# Fitting an antibody around a monooxygenase's acidic loop

A glutamate sat in a short loop between a helix and a strand of the target, an antibiotic biosynthesis monooxygenase from a Caldilineaceae bacterium. An antibody Fv was modeled against this loop and the helices nearby. All structures and binding outcomes here were computed, not measured.

Target sequence: MIIIGGDMKIKVEHRADAIAAFVAMQQASQAEEGCITYVFSADLEAEDTIHLFEIWEDTETLAAHGQTAHMAAFREKMANYRISANIGRYSAEPAS

Starting antibody: VH: EVQLVESGGGLVQPGGSLRLSCAASGFSISRRTMHWVRQAPGKGLEWVAAIKTNNGLTYYADSVKGRFTISADTSKNTAYLQMNSLRAEDTAVYYCSRPEKGKQLAVWGQGTLVTVSS VL: DIQMTQSPSSLSASVGDRVTITCRASQDISIELAWYQQKPGKAPKLLIYSADKLQSGVPSRFSGSRSGTDFTLTISSLQPEDFATYYCQQYAYMPFTFGQGTKVEIK

The predicted pose of the binder on its target:
Amino acid sequence: MIIIGGDMKIKVEHRADAIAAFVAMQQASQAEEGCITYVFSADLEAEDTIHLFEIWEDTETLAAHGQTAHMAAFREKMANYRISANIGRYSAEPAS
Amino acid sequence: EVQLVESGGGLVQPGGSLRLSCAASGFSISRRTMHWVRQAPGKGLEWVAAIKTNNGLTYYADSVKGRFTISADTSKNTAYLQMNSLRAEDTAVYYCSRPEKGKQLAVWGQGTLVTVSS
Amino acid sequence: DIQMTQSPSSLSASVGDRVTITCRASQDISIELAWYQQKPGKAPKLLIYSADKLQSGVPSRFSGSRSGTDFTLTISSLQPEDFATYYCQQYAYMPFTFGQGTKVEIK
Repeated sequence: MIIIGGDMKIKVEHRADAIAAFVAMQQASQAEEGCITYVFSADLEAEDTIHLFEIWEDTETLAAHGQTAHMAAFREKMANYRISANIGRYSAEPAS
Repeated sequence: EVQLVESGGGLVQPGGSLRLSCAASGFSISRRTMHWVRQAPGKGLEWVAAIKTNNGLTYYADSVKGRFTISADTSKNTAYLQMNSLRAEDTAVYYCSRPEKGKQLAVWGQGTLVTVSS
Repeated sequence: DIQMTQSPSSLSASVGDRVTITCRASQDISIELAWYQQKPGKAPKLLIYSADKLQSGVPSRFSGSRSGTDFTLTISSLQPEDFATYYCQQYAYMPFTFGQGTKVEIK
């Protein structure tokens, strides 16, 4: 399994529009075959910070995710809203 | 050998109900997306509904929203389409289908005929 | 909803002919376009996915291409088993939508 985790800083003046883009991306990504978990979460203290957590079955399904129309649309919108991102990619198995 | 077998089609009156089954074999429907696609006699293909079995998210075509319910029972390895308030325009062969990877529909059953007629 | 406009609705061709079928999406779908073949009384069969990727077991005479929202299925040398109806389908966004189909008939 592949885990993606991290956060993004967004322009707070665009927060409402950015949240709408995150929700659309989340819903479309959750429909993908091989997507086990896909969620964005607002940071409890920093209003400019959105966390992400993803679990994918394998590297093939994660690679297919990068080729989707909803990913292309999301990248285009985030060019206007995102300041930075700190995202890690991990190979993992369930502990038990 | 991956297979999908639809059943439960038949003749039903307008306003009636019918439940279709899609029995899967050669794979588990757990953590899979299951789809229904229909084809009216002599017409083209129309996507109807999908369910992602890992989180229960469902999706419907506007033509069936509020009347049809897609579900899955992973213990029976079977997806279902509950069709209520049936109309003549729901007359079609109903296929179940699934992707193997991505979202493209790679695996298809042979279909079951639903006829809605008075 | 994304409309898929497919043309022509039918065509007549001979064995050995090059056949081209086109499909236009009403909005951007990236490469998330599939082509299906369907014979009478049979389920659809996936031929092409991701606009230009050949599904396993599909003969290499089938090919797909994309220019923006315009997509093309080409059969380079038509065989007797290729007389069927062909559908394009976008799978970028739900609801998934199909073109109306192209019937390829023997001349």

Numbering runs sequentially along each chain. Antibody residues are marked heavy or light.

That glutamate was target E33, and heavy R32, T33 and P99 surrounded it at the start. The heavy chain's CDR-H2 loop followed target Q30 through I36, while the light chain met target T68, A69 and H70. Each step mutated the best design so far and was compared with it.

## The acidic loop and its edges

The first step paired heavy N55D with light E32D and was expected to reduce affinity. Heavy N55 had only grazed target Q30, but light E32 had rested on target T68 and hydrogen-bonded to the A69 backbone. The variant had no reliable pose. Aspartate may have been too short for that bond, though the mutations were not separated.

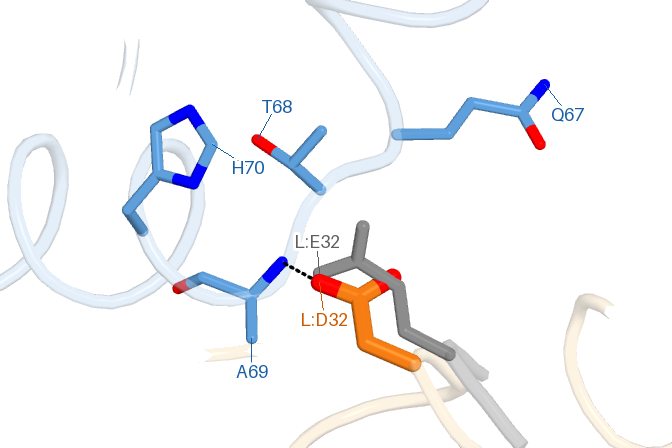
Light E32D near target T68 and A69, with the old side chain gray, the new one orange and target residues blue. Each close-up shows one of several predicted models, with close polar atoms joined by dashes; some don't hold up in repeat predictions, and the text doesn't count them.

Heavy R32D, in CDR-H1, was computed to be unfavorable. The arginine had formed salt bridges with target E33 and E57. No convincing pose emerged, plausibly because the mutation replaced attraction with repulsion between carboxylates.

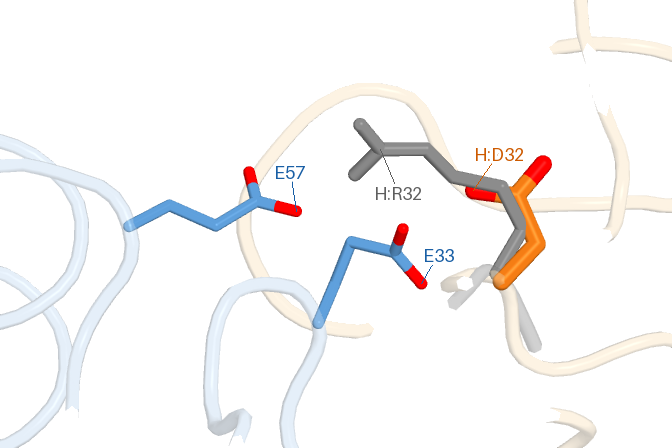
Heavy R32D beside target E33 and E57.

Next came heavy T33I, T58K, G102S and K103N, together expected to reduce affinity. Heavy T33 had hydrogen-bonded to target E33, and heavy K103 had leaned on target E32; the other positions made little contact. Isoleucine lacks threonine's hydroxyl, but without a dependable pose, no single cause could be identified.

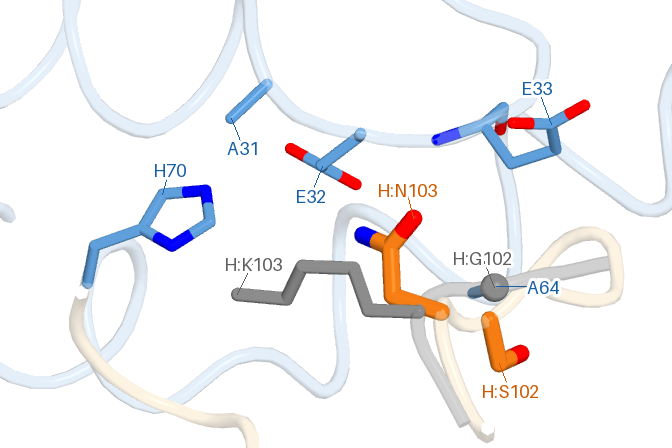
Heavy K103N and G102S overlaid on the earlier pose, near target E32 and E33.

Heavy K52R kept a positive charge in CDR-H2 and was computed to be unfavorable. The lysine had hydrogen-bonded to the backbone of target Q30, E32 and C35, and the variant could not be placed with confidence. A compact ammonium tip probably fitted among those carbonyls better than arginine's broad, flat group.

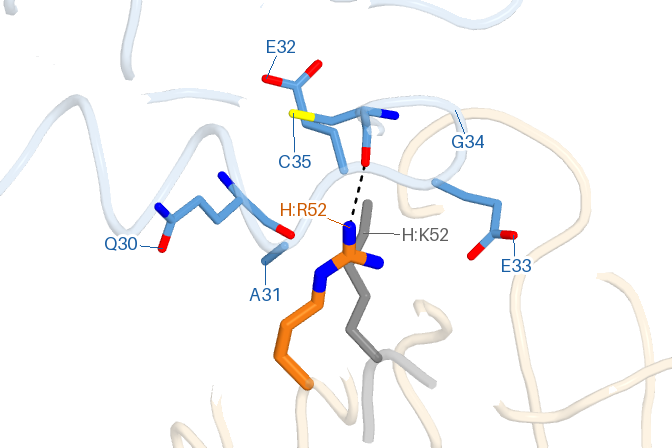
Heavy K52R at target Q30, E32 and C35.

Combining heavy N54T, N55Y and L57D with light Y93F was expected to reduce affinity. Heavy N54 had bonded to the target I36 backbone, and heavy L57 had covered target Q30. Light Y93 had lain against target A69 and H70, bonding to the A69 backbone. With both chains altered and the pose uncertain, the cause stayed open.

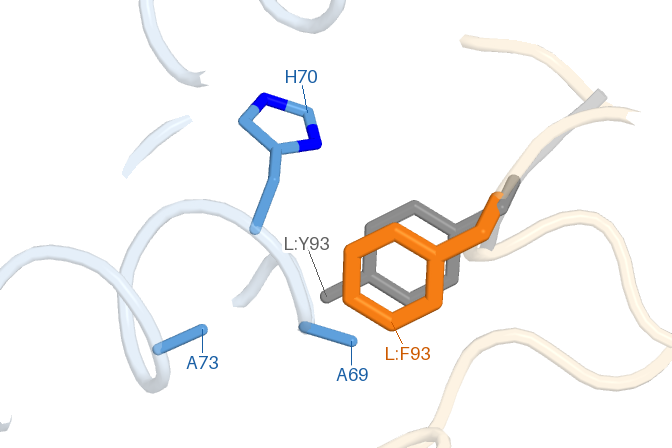
Light Y93F beside target A69 and H70.

## CDR-H3 and the neighboring loops

Heavy K103H was expected to enhance affinity and became the best design so far. Lysine had simply rested on target E32. Histidine packed against target E32 and E33 and hydrogen-bonded to the backbone of A31 and E33. Elsewhere, the salt bridges from heavy R32 to target E57 and heavy K101 to target E60 disappeared, as did light Y93's bond to target A69. The close fit of a polar ring apparently outweighed those losses.

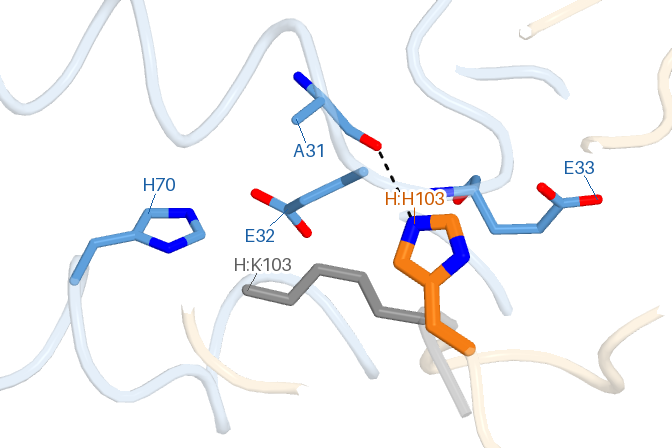
Heavy K103H against target A31, E32 and E33.

Heavy T33V, L57N, P99M and H103N left predicted affinity about the same and were not kept. Heavy V33 retained only a backbone bond to target E33, heavy N57 let go of Q30, and heavy N103 bonded to the E33 backbone without histidine's packing. Meanwhile, heavy M99 covered target E32 as well as E33, and heavy R32 regained its bridge to E57. Gains and losses may have canceled.

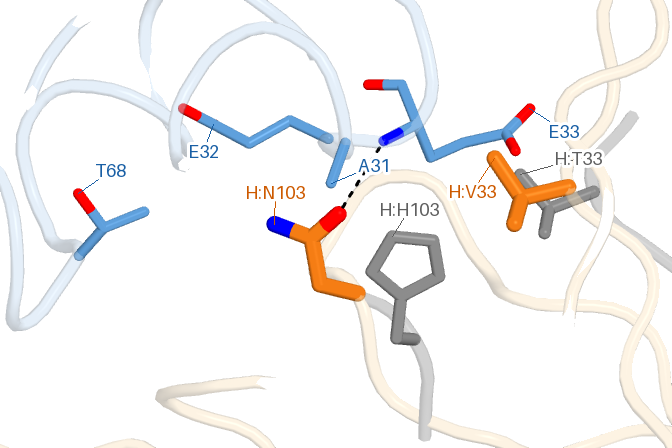
Heavy H103N and T33V around target A31, E32 and E33.

A large drop in affinity was expected from heavy Y59M with light Y93R. Heavy Y59 had packed on target A31, while light Y93 had covered target A69 and H70, by now bonding to the H70 backbone. No trustworthy pose remained. Flexible side chains may have replaced these flat rings poorly.

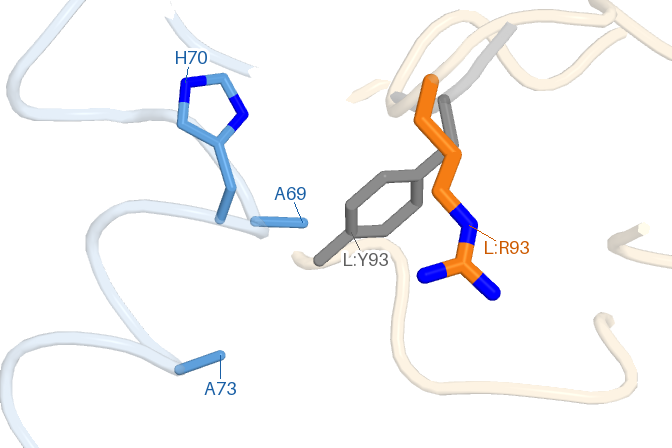
Light Y93R overlaid on the earlier pose, near target A69 and H70.

Heavy K52H with light A92F was computed to be strongly unfavorable. The lysine had lain across target Q30 and A31 to reach the E32 and C35 backbone; the alanine had just brushed target A69 and H70. The pose was unresolved. Histidine might have fallen short, or phenylalanine might have crowded the light chain's contact.

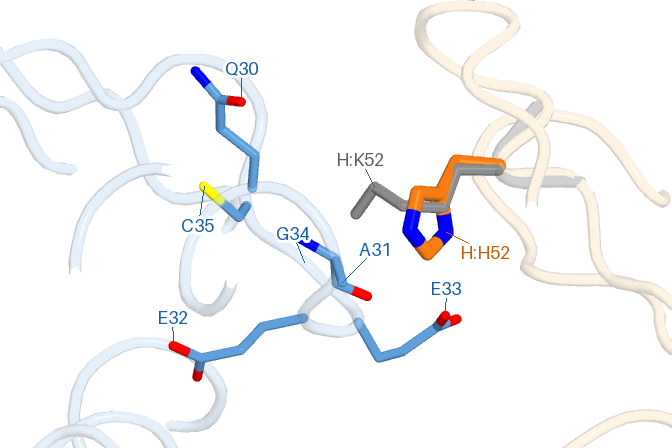
Heavy K52H overlaid on the earlier pose, near target Q30, E32 and C35.

On its own, light E32F was expected to reduce affinity sharply. Glutamate had packed on target T68 and bonded to the A69 backbone, whereas the variant found no credible pose. A bulky ring unable to make that hydrogen bond seemed a poor match for exposed backbone.

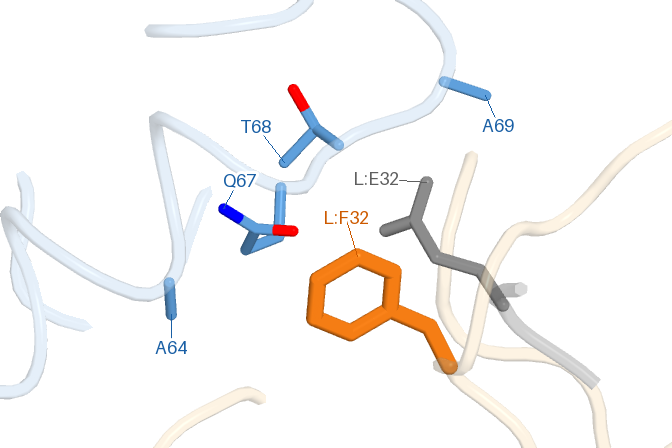
Light E32F near target T68 and A69.

Heavy R31S and G102I were computed to be favorable together, and both were carried forward. Arginine had only skimmed target E33 and E57, and serine still skimmed E33. Glycine had hardly reached the target, but isoleucine packed against A64 in a target helix. That nonpolar contact was a plausible benefit, although neither mutation was tested alone.

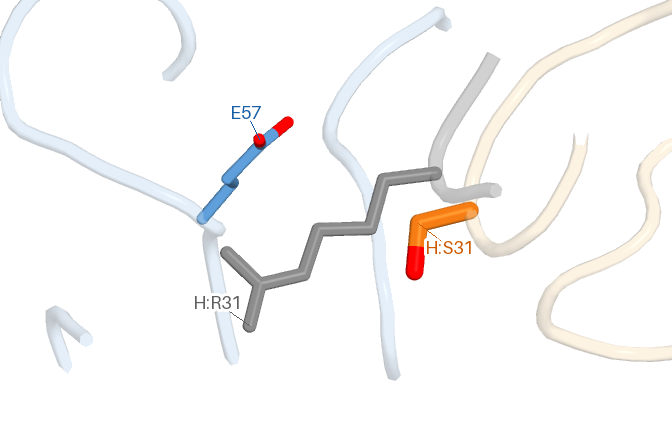
Heavy R31S near target E57.

## CDR-H2 and CDR-L3

Heavy N54D, Y59F and E100L with light Y93P were computed to be roughly neutral and were set aside. Heavy D54 lost asparagine's bond to the target C35 backbone, and light P93 gave up tyrosine's contacts with target A69 and H70. Heavy F59 still covered target A31, and heavy position 100 stayed clear of the target. Heavy K52 lost its bond to target E32, but heavy N55 gained one to the Q30 backbone and heavy I102 reached E60, perhaps compensating.

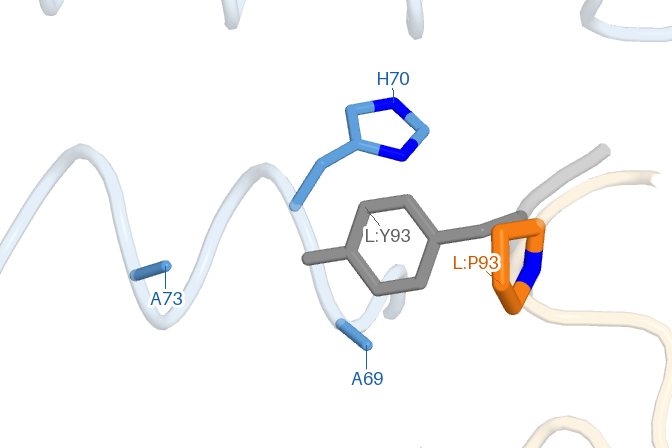
Light Y93P beside target A69 and H70.

The set of heavy N54K and I102Y with light Y93F and M94V was computed to be markedly unfavorable. Heavy K54 traded the bond to target C35 for packing on I36 and a salt bridge with E57, while heavy Y102 stayed on A64. Light F93 kept its packing but lost the bond to target H70, and light V94 lost a faint touch on A31. Heavy K52 also stopped packing on target Q30 and A31. The new salt bridge evidently did not offset the other changes.

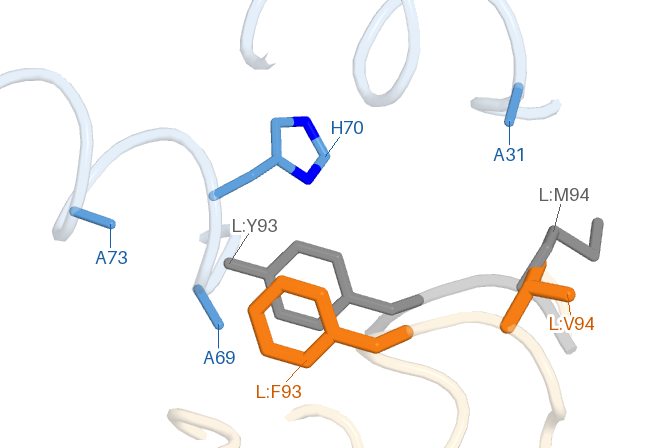
Light Y93F and M94V near target A31, A69 and H70.

Heavy S31D, N54F, L57K and P99F were expected to reduce affinity substantially. The original residues had grazed target E33, bonded to the C35 backbone, and packed on Q30 and E33, respectively. No clear pose was found. Added acid near E33 and crowding by the rings were both possible causes.

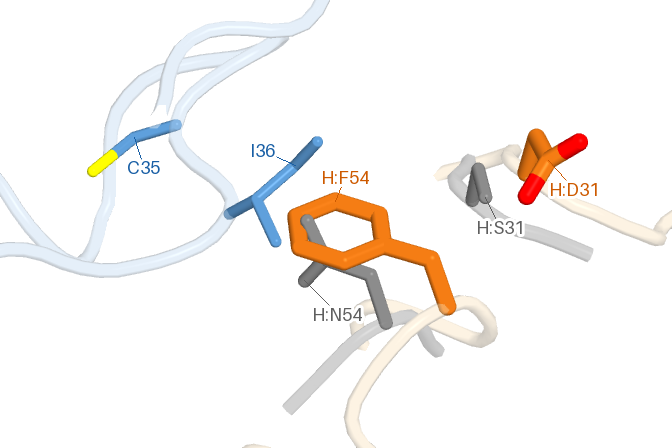
Heavy N54F and S31D, shown with target C35 and I36.

Pairing heavy K52V with light Y93I was computed to be highly unfavorable, again without a reliable pose. Neither branched side chain could supply the hydrogen bonds that lysine had made to target E32 and C35, or tyrosine to H70. Both contact patches were probably disturbed.

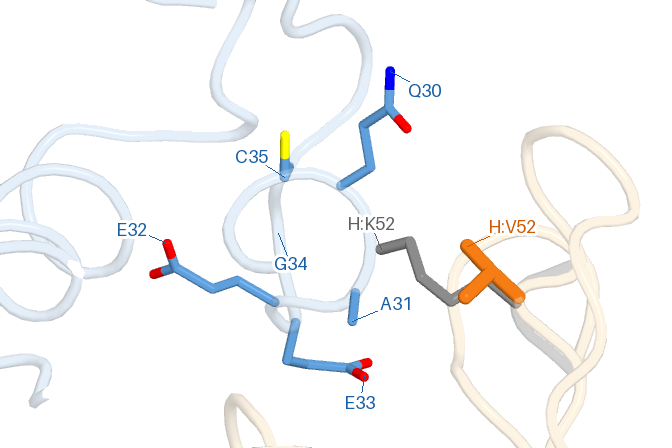
Heavy K52V overlaid on the earlier pose, near target Q30, E32 and C35.

## CDR-L1 and CDR-H1

Light E32Q made no clear difference to predicted affinity and was not adopted at this step. Like glutamate, glutamine packed on target T68 and bonded to the A69 backbone. Length and polarity seemed to matter more here than charge.

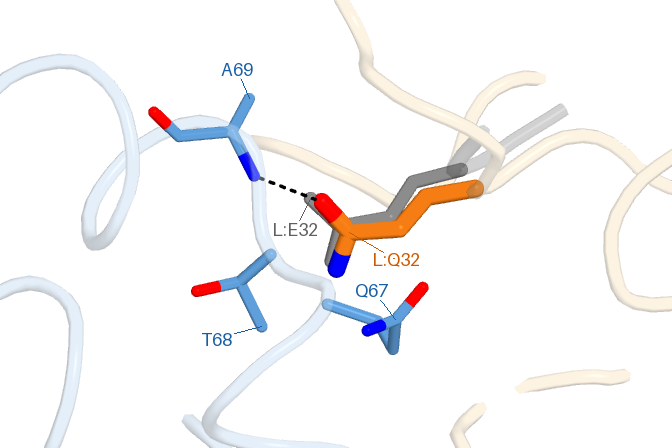
Light E32Q against target T68 and A69.

Heavy T33V alone was expected to reduce affinity. Valine kept the backbone bond to target E33 but replaced threonine's side-chain bond with packing. Heavy N54 lost its bond to target C35 and heavy L57 left Q30, although light Y93 regained its bond to A69. Removing the hydroxyl may have loosened the neighboring loop's fit.

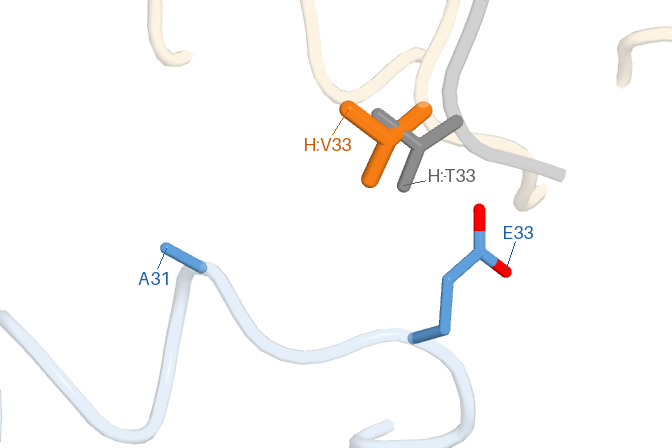
Heavy T33V near target A31 and E33.

Heavy I29P, T33V and M34F with light E32Q were expected to enhance affinity, and all were kept. Heavy V33 packed on target E33 without threonine's hydrogen bonds, light Q32 preserved glutamate's contacts, and heavy N54 lost its bond to target C35. Heavy positions 29 and 34 had no steady target contact before or after. The contacts did not explain the gain, though those two mutations may have reshaped CDR-H1 around the valine.

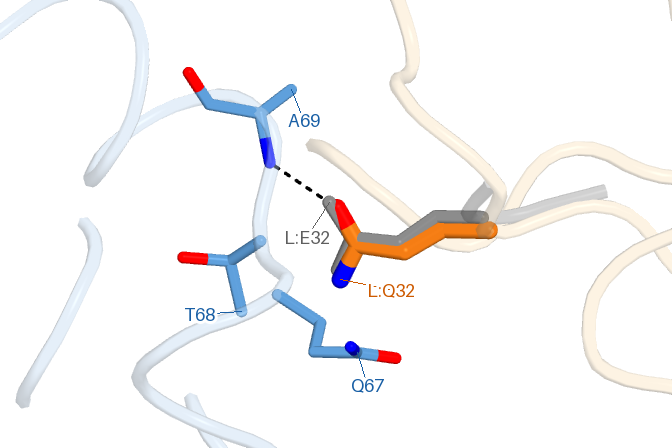
Light E32Q against target T68 and A69.

## The whole interface

That design was the overall best, carrying heavy I29P, R31S, T33V, M34F, G102I and K103H plus light E32Q. Its predicted affinity was far better than the start's, with moderate confidence in the modeled interface.

Final antibody: VH: EVQLVESGGGLVQPGGSLRLSCAASGFSPSSRVFHWVRQAPGKGLEWVAAIKTNNGLTYYADSVKGRFTISADTSKNTAYLQMNSLRAEDTAVYYCSRPEKIHQLAVWGQGTLVTVSS VL: DIQMTQSPSSLSASVGDRVTITCRASQDISIQLAWYQQKPGKAPKLLIYSADKLQSGVPSRFSGSRSGTDFTLTISSLQPEDFATYYCQQYAYMPFTFGQGTKVEIK

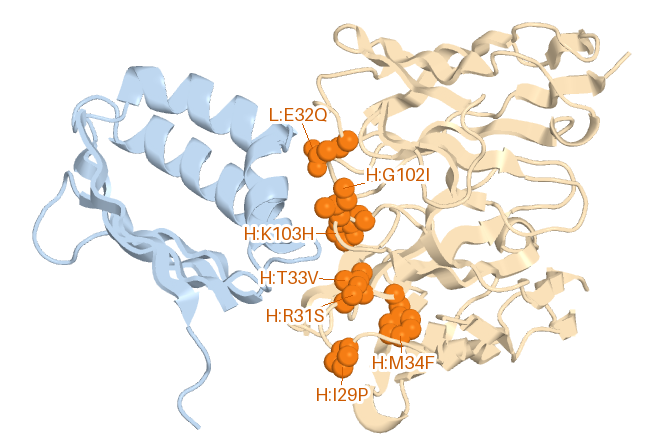
The final complex, with the target pale blue, the antibody pale orange and changed side chains as orange spheres.

The predictions favored surrounding target E33 and bonding to the backbone around it. Lysine suited heavy 52, reaching target Q30, E32 and C35, and histidine suited heavy 103, combining packing with hydrogen bonds. In the final model, heavy S31, N54 and N55 added polar contacts, and heavy K101 bridged target D58 and E60. Heavy L57 and an aromatic ring at heavy 59 covered target Q30 and A31. Threonine was preferred over valine at heavy 33, except when other mutations accompanied the valine.

On the light chain, the predictions favored glutamate or glutamine at position 32 against target T68 and A69. Tyrosine at light 93 fitted target A69 and H70, although one combination tolerated proline. The changes to avoid were an acid at heavy 32, a bulky nonpolar ring at light 32 and replacement of heavy K52, even by arginine.